# Reading a minibinder interface against a hemerythrin-like domain

The target is a hemerythrin-like domain-containing protein.

Target sequence: MAEVIWDNSLLIGVGLIDDQHKIWIDKFNKLASAVECRQGPYQISQTLSFLIDYTDLHFSTEEKHMAASSYHGLAAHKKKHDDLKDTLNELVRDYNEEGAYNALADHINNFLAKWLIDHIKQTDQKFGAFLREKKIEIKE

Starting binder sequence: SLSPARRRRIRRYIRRNQGEIAELRAALTDVIENNDLDDEDTQEEISDIRDRLAFFRGKAAIRRAQLQ

All structures and binding effects here are computed estimates that only experiments could confirm.

## The second helix and its neighbours

Is binding to the target preserved in the variant with E44V, F55D and R63H, all on the binder's second helix?

Result: No, predicted binding is reduced. In the starting design, E44 hydrogen-bonds to target H72, F55 rests against target D83, L84, F111 and W115, and R63 forms salt bridges with target E90 and D94. The variant cannot be placed reliably. An aspartate in F55's largely nonpolar site is a plausible culprit, but the three replacements cannot be separated.

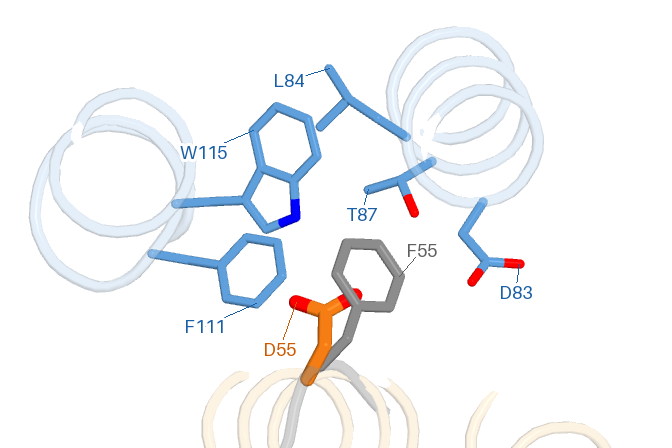
F55D laid onto the earlier pose beside target D83, L84, F111 and W115, with the old side chain gray, the new one orange and target residues blue. Only one of the repeated predictions is pictured each time, with dashes for its possible hydrogen bonds; the discussion ignores those that don't recur across predictions.

Does Y13H, on the binder's first helix, sacrifice binding strength?

Result: No, predicted strength is about the same. Tyrosine lies against target E90 and D94 and hydrogen-bonds to D94. Histidine keeps the E90 contact and the hydrogen bond, which may be all this position needs. The starting design remains the current lead.

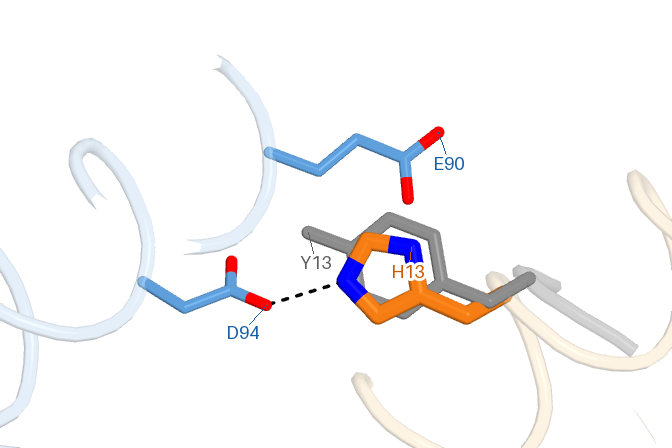
Y13H beside target E90 and D94.

True or false: R52W, on the second helix, would cost the binder some of its binding.

Result: True, modelled binding drops. Arginine leans on target K79, despite their like charges, and forms a salt bridge with target D83. Tryptophan removes both repulsion and attraction, and no dependable pose emerges. The bridge may be worth more than the repulsion costs.

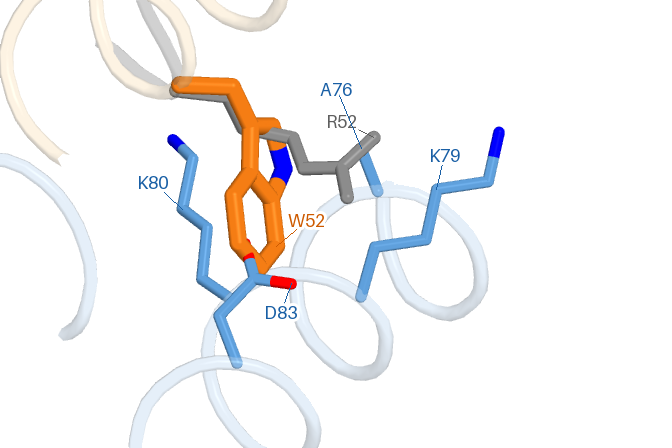
R52W overlaid on the earlier pose, with target A76, K79, K80 and D83.

Is binding preserved when the binder's neighbouring residue changes, in the D51Q variant?

Result: No, it is predicted to fall sharply. Aspartate sits against target K80 and pairs with its charge. Glutamine is longer and neutral, so a lost salt bridge is the likely cause, although the variant's own contacts are uncertain.

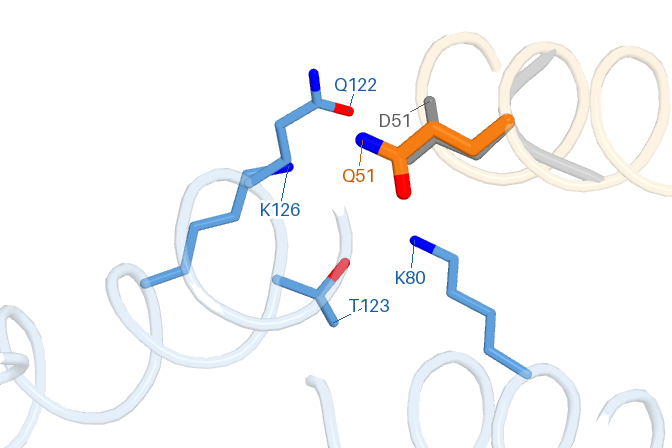
D51Q overlaid on the earlier pose, with target K80, Q122, T123 and K126.

Do R16G, E44R and F55W together sacrifice binding strength?

Result: Yes, a great deal of predicted strength goes. On the first helix, R16 only grazes target E90, while E44 meets target H72 and F55 fills the nonpolar patch. Glycine could loosen the helix, arginine reverses a charge and tryptophan adds bulk. Without a trustworthy pose, all three remain suspects.

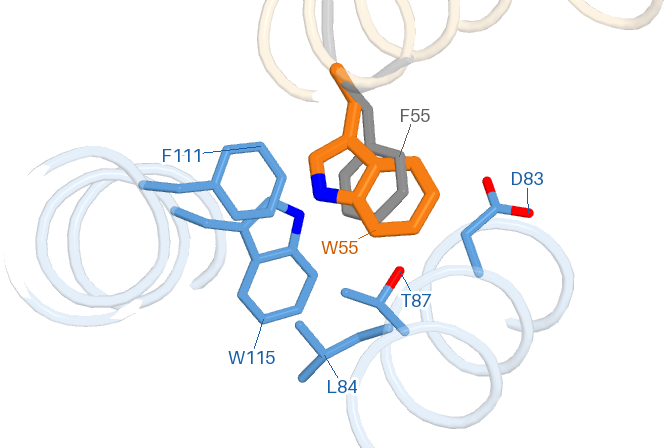
F55W overlaid on the earlier pose, with target D83, L84, F111 and W115.

True or false: R16V alone would cost the binder some of its binding.

Result: True, and the computed loss is large. Arginine's faint contact with target E90 does not explain this, and the variant has no reliable placement. Perhaps positive charge helps near this acidic surface, or valine, a poor helix former, unsettles the first helix.

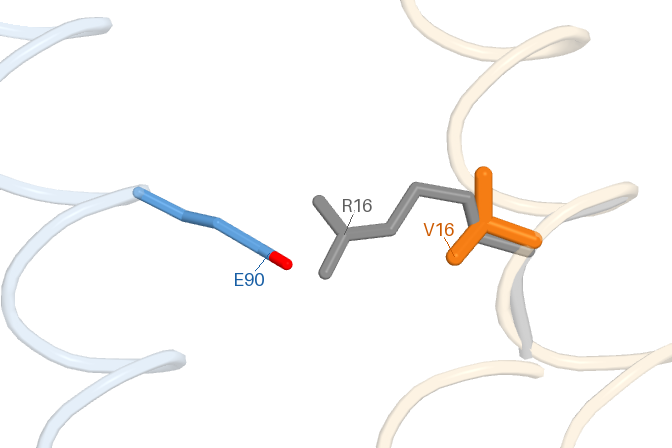
R16V overlaid on the earlier pose, near target E90.

Is binding preserved in the variant combining E20M on the first helix with S47Q and Q66E on the second?

Result: No, predicted binding is greatly reduced. In the current lead, E20 has no steady partner, S47 just brushes target K126 and Q66 rests on target A103. These sparse contacts leave the loss unexplained, and the new arrangement is too uncertain to help.

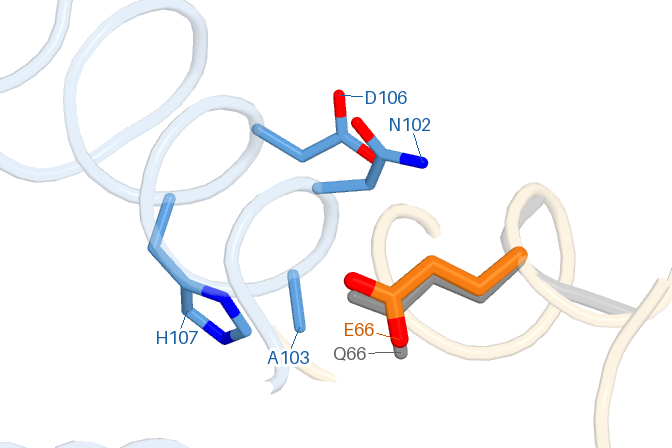
Q66E overlaid on the earlier pose, with target N102, A103, D106 and H107.

Does F55W by itself sacrifice binding strength?

Result: Yes, modelled strength falls steeply. Phenylalanine nestles among target D83, L84, F111 and W115, whereas the tryptophan variant finds no convincing fit. Both side chains are aromatic, so the site probably selects for size and shape as well as nonpolar character.

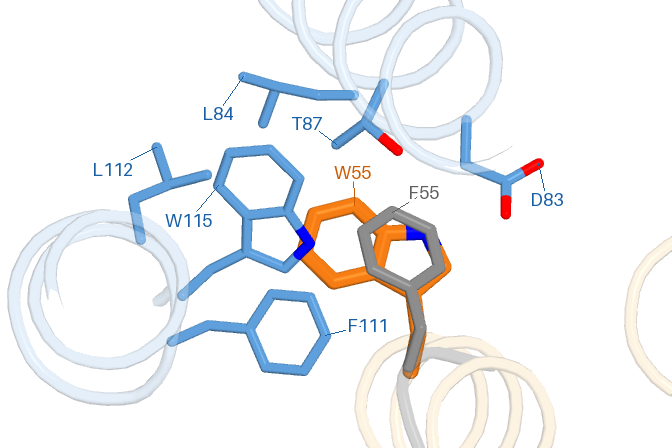
F55W among target D83, L84, T87, F111, L112 and W115.

True or false: R6E, D48N and F55V together would cost the binder some of its binding.

Result: True, much of the predicted binding is lost. R6, on the first helix, pairs with target E98, and D48, on the second, with target K80. The variant's pose is unresolved, but its chemistry suggests that both bridges go and that valine underfills the F55 site.

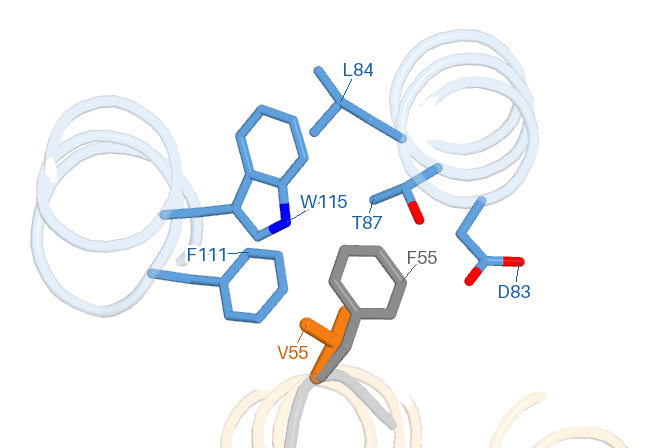
F55V overlaid on the earlier pose, with target D83, L84, F111 and W115.

Is binding preserved in the variant with Y13F, E44M and R52K?

Result: No, computed binding is far weaker. Phenylalanine lacks the hydroxyl that Y13 offers target D94, methionine is a poor substitute for E44's hydrogen bond to target H72, and lysine may reach target D83 less well than arginine. No clear pose shows which matters most.

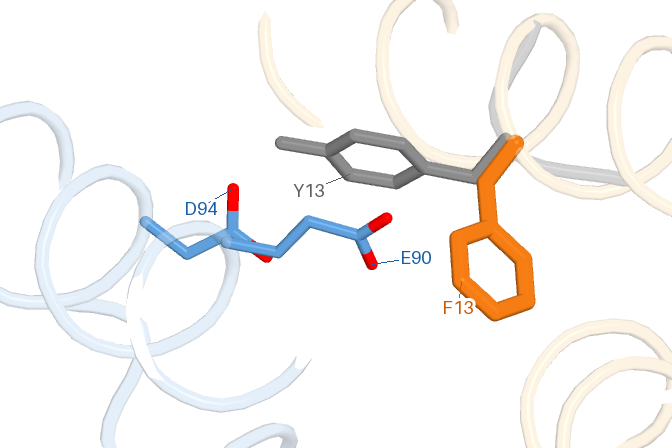
Y13F overlaid on the earlier pose, with target E90 and D94.

## The patch around target F111 and its flanks

Does K59L, on the binder's second helix, sacrifice binding strength?

Result: No, predicted strength improves greatly, and this variant becomes the current lead. Lysine lies against target T87 and F111, with a hydrogen bond to T87 and a salt bridge to target E90. Leucine keeps only the packing. Elsewhere, binder D48 gains a bridge to target K126, and binder R9 stops packing against target E98. The site probably prefers a nonpolar side chain, since partly burying a charge can cost more than its polar bonds repay.

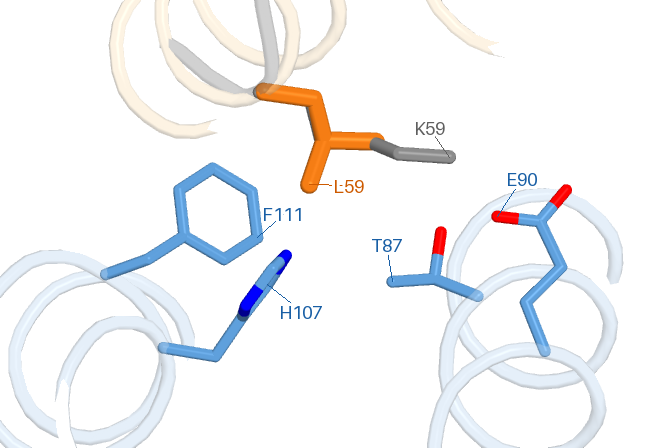
K59L beside target T87, E90, H107 and F111.

True or false: adding Y13R would cost the binder some of its binding.

Result: False; predicted binding is retained at about the same level. Arginine trades tyrosine's packing and hydrogen bond for salt bridges with target E90 and D94, but approaches the like charge of target R93. Binder R9 and R63 also lose bridges to target E97 and D94, respectively. Gains and losses seem to cancel, and Y13 stays.

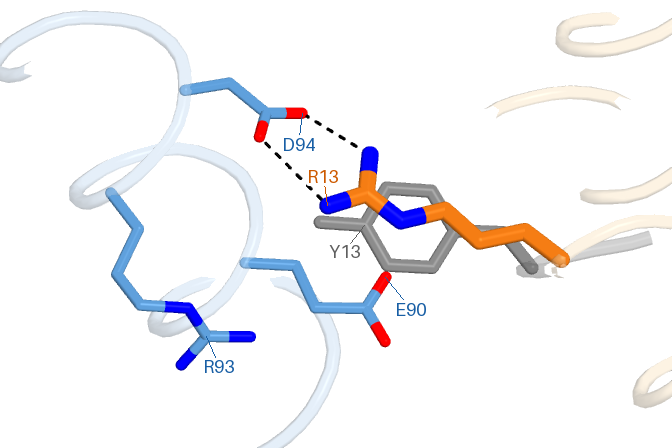
Y13R beside target E90, R93 and D94.

Is binding to the target preserved in the E44W variant?

Result: No, modelled binding is reduced. Glutamate's hydrogen bond to target H72 gives way to tryptophan packing across target Y71, H72 and K126. Meanwhile, binder D48 loses its bridge to K126, and binder R63 leaves target H107. The large ring may disturb more than it adds.

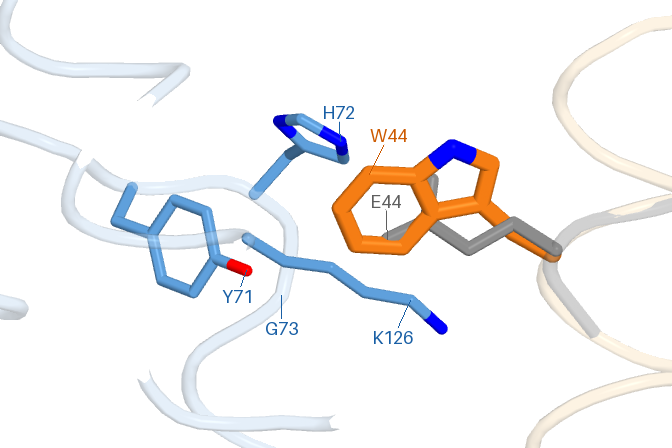
E44W beside target Y71, H72, G73 and K126.

Does Q66E, near the tip of the second helix, sacrifice binding strength?

Result: No, computed strength improves, and Q66E joins K59L in the current lead. Glutamate rests on target A103 just as glutamine does, so the local contacts do not explain the gain. Farther away, binder Y13 gains a hydrogen bond to target R93, while binder D48 loses its bridge to target K126. The earlier loss alongside E20M and S47Q, in a design without K59L, is a poor guide to this replacement alone.

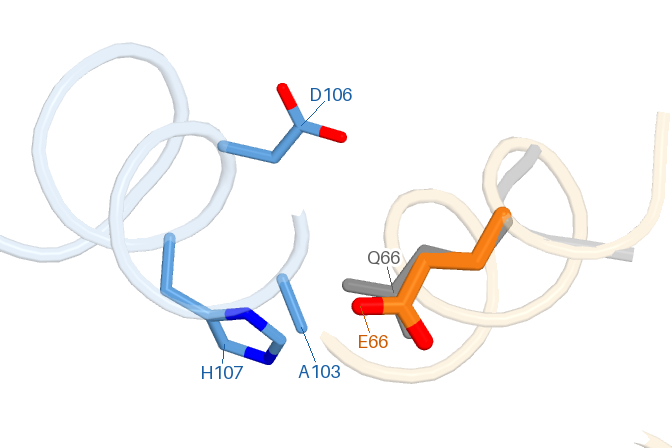
Q66E beside target A103, D106 and H107.

True or false: D48R would cost the binder some of its binding.

Result: True, the predicted loss is severe. Aspartate sits against target A76 and K80 and forms a salt bridge with K80. The arginine variant has no settled pose, probably because it points a positive charge toward target K80 and K126.

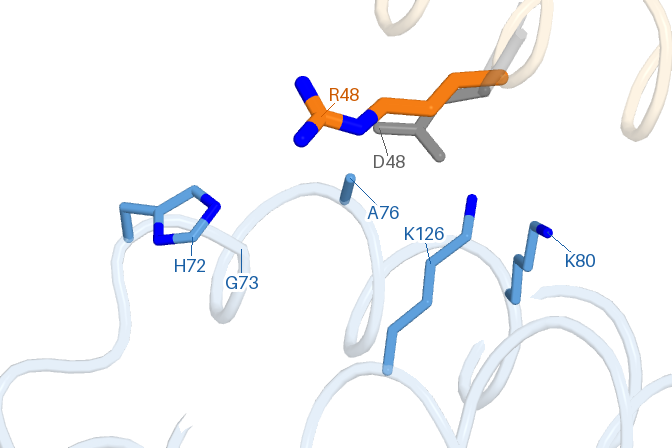
D48R overlaid on the earlier pose, with target H72, A76, K80 and K126.

Is binding preserved with I62L, on the second helix?

Result: Yes, predicted binding is essentially preserved. Isoleucine touches target H107 and N110, while leucine shifts to target D106 and H107. This looks like an even exchange between nonpolar side chains of equal size, and the current lead is unchanged.

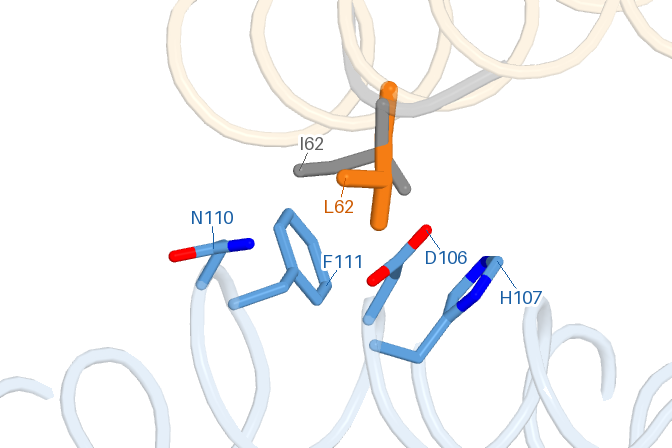
I62L beside target D106, H107, N110 and F111.

## The binding face across both helices

Do Y13N, E44T and L59T together sacrifice binding strength?

Result: Yes, modelled strength drops heavily. N13 hydrogen-bonds to target E90 but gives up tyrosine's contacts with target R93 and D94. T44 no longer holds target H72, and T59 keeps target F111 but loses T87. Binder R6 also exchanges its bridge to target E98 for simple packing. The shorter side chains appear to thin the interface in several places at once.

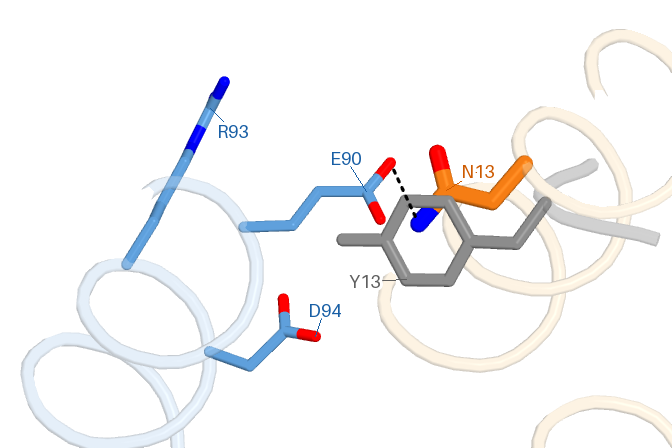
Y13N beside target E90, R93 and D94.

True or false: R25E on the first helix, with A54E and I62L on the second, would cost the binder some of its binding.

Result: False; it gains predicted binding, and all three replacements enter the current lead. Position 25 has no steady target contact before or after. Where alanine has no steady partner either, E54 forms a salt bridge with target K114, though close to the like charge of target D118. L62 now meets target D106, H107 and F111. Since I62L alone changes little, the new bridge is an attractive explanation, but overall charge or the combination could also be responsible.

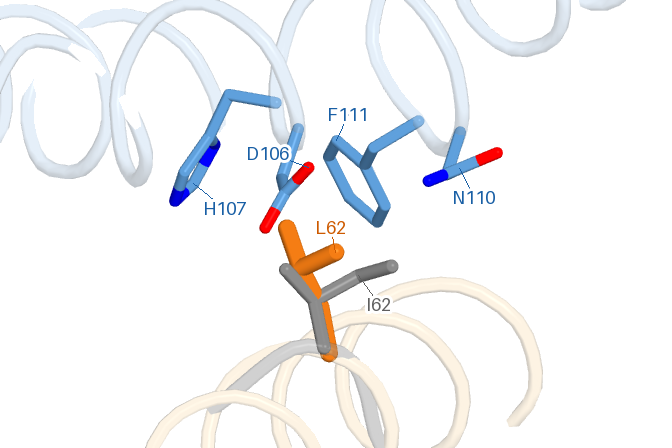
I62L with target D106, H107, N110 and F111.

Is binding preserved in the variant with R6M and R9I on the first helix and L59I on the second?

Result: No, predicted binding is much reduced. Between them, the two arginines form salt bridges with target D94, E97 and E98. M6 merely rests against D94 and E98, and I9 scarcely reaches D94. I59 keeps target F111 but loses T87. Elsewhere, binder Y13 stops packing against target D94, while binder E66 regains contact with target A103. Lost charge pairing and poorer fit at position 59 may both contribute.

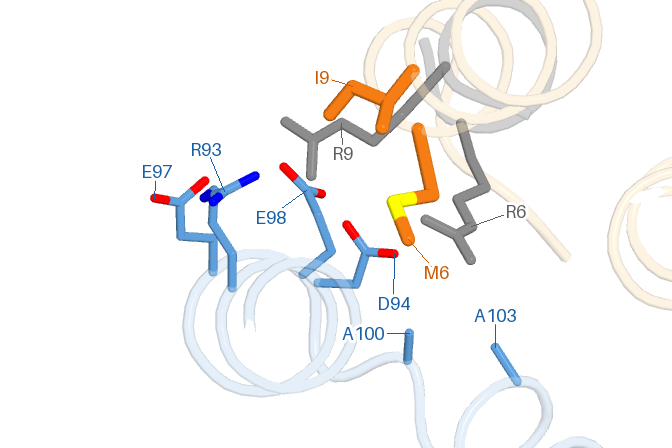
R6M and R9I beside target R93, D94, E97 and E98.

## The whole interface

The best design carries R25E, A54E, K59L, I62L and Q66E. It is predicted to bind far better than the starting design, with a confidently modelled interface.

Final binder sequence: SLSPARRRRIRRYIRRNQGEIAELEAALTDVIENNDLDDEDTQEEISDIRDRLEFFRGLAALRRAELQ

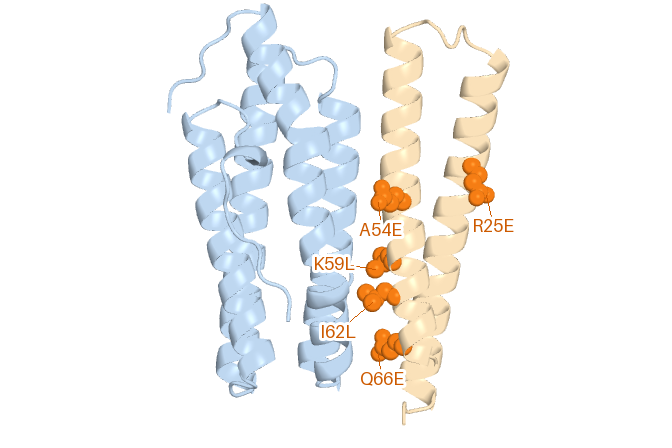
The whole final complex, with the target pale blue, the binder pale orange and the side chains that differ from the start as orange spheres.

What does this target want from a binder? The predictions favor a closely fitted nonpolar centre around target F111: phenylalanine at binder position 55, leucine at 59, and leucine or isoleucine at 62. Leucine in place of lysine at 59 gives the largest predicted gain.

Around that centre, they favor complementary charges. Binder D48, D51 and E54 face target lysines, while binder R52 pairs with target D83, and binder R6, R9, R16 and R63 meet the target's acidic stretch from E90 to E98. Single replacements support the choices at 16, 48, 51 and 52 most directly. Position 13 accepts tyrosine, histidine or arginine, each making a polar contact with target D94. Glutamate is favored at 44, where it hydrogen-bonds to target H72, and at 66, for less obvious reasons.

The predictions argue against tryptophan at 44, 52 or 55, valine at 16, a positive charge at 48 and a neutral glutamine at 51. They favor side chains that match the space and charge of each site over those that simply add bulk.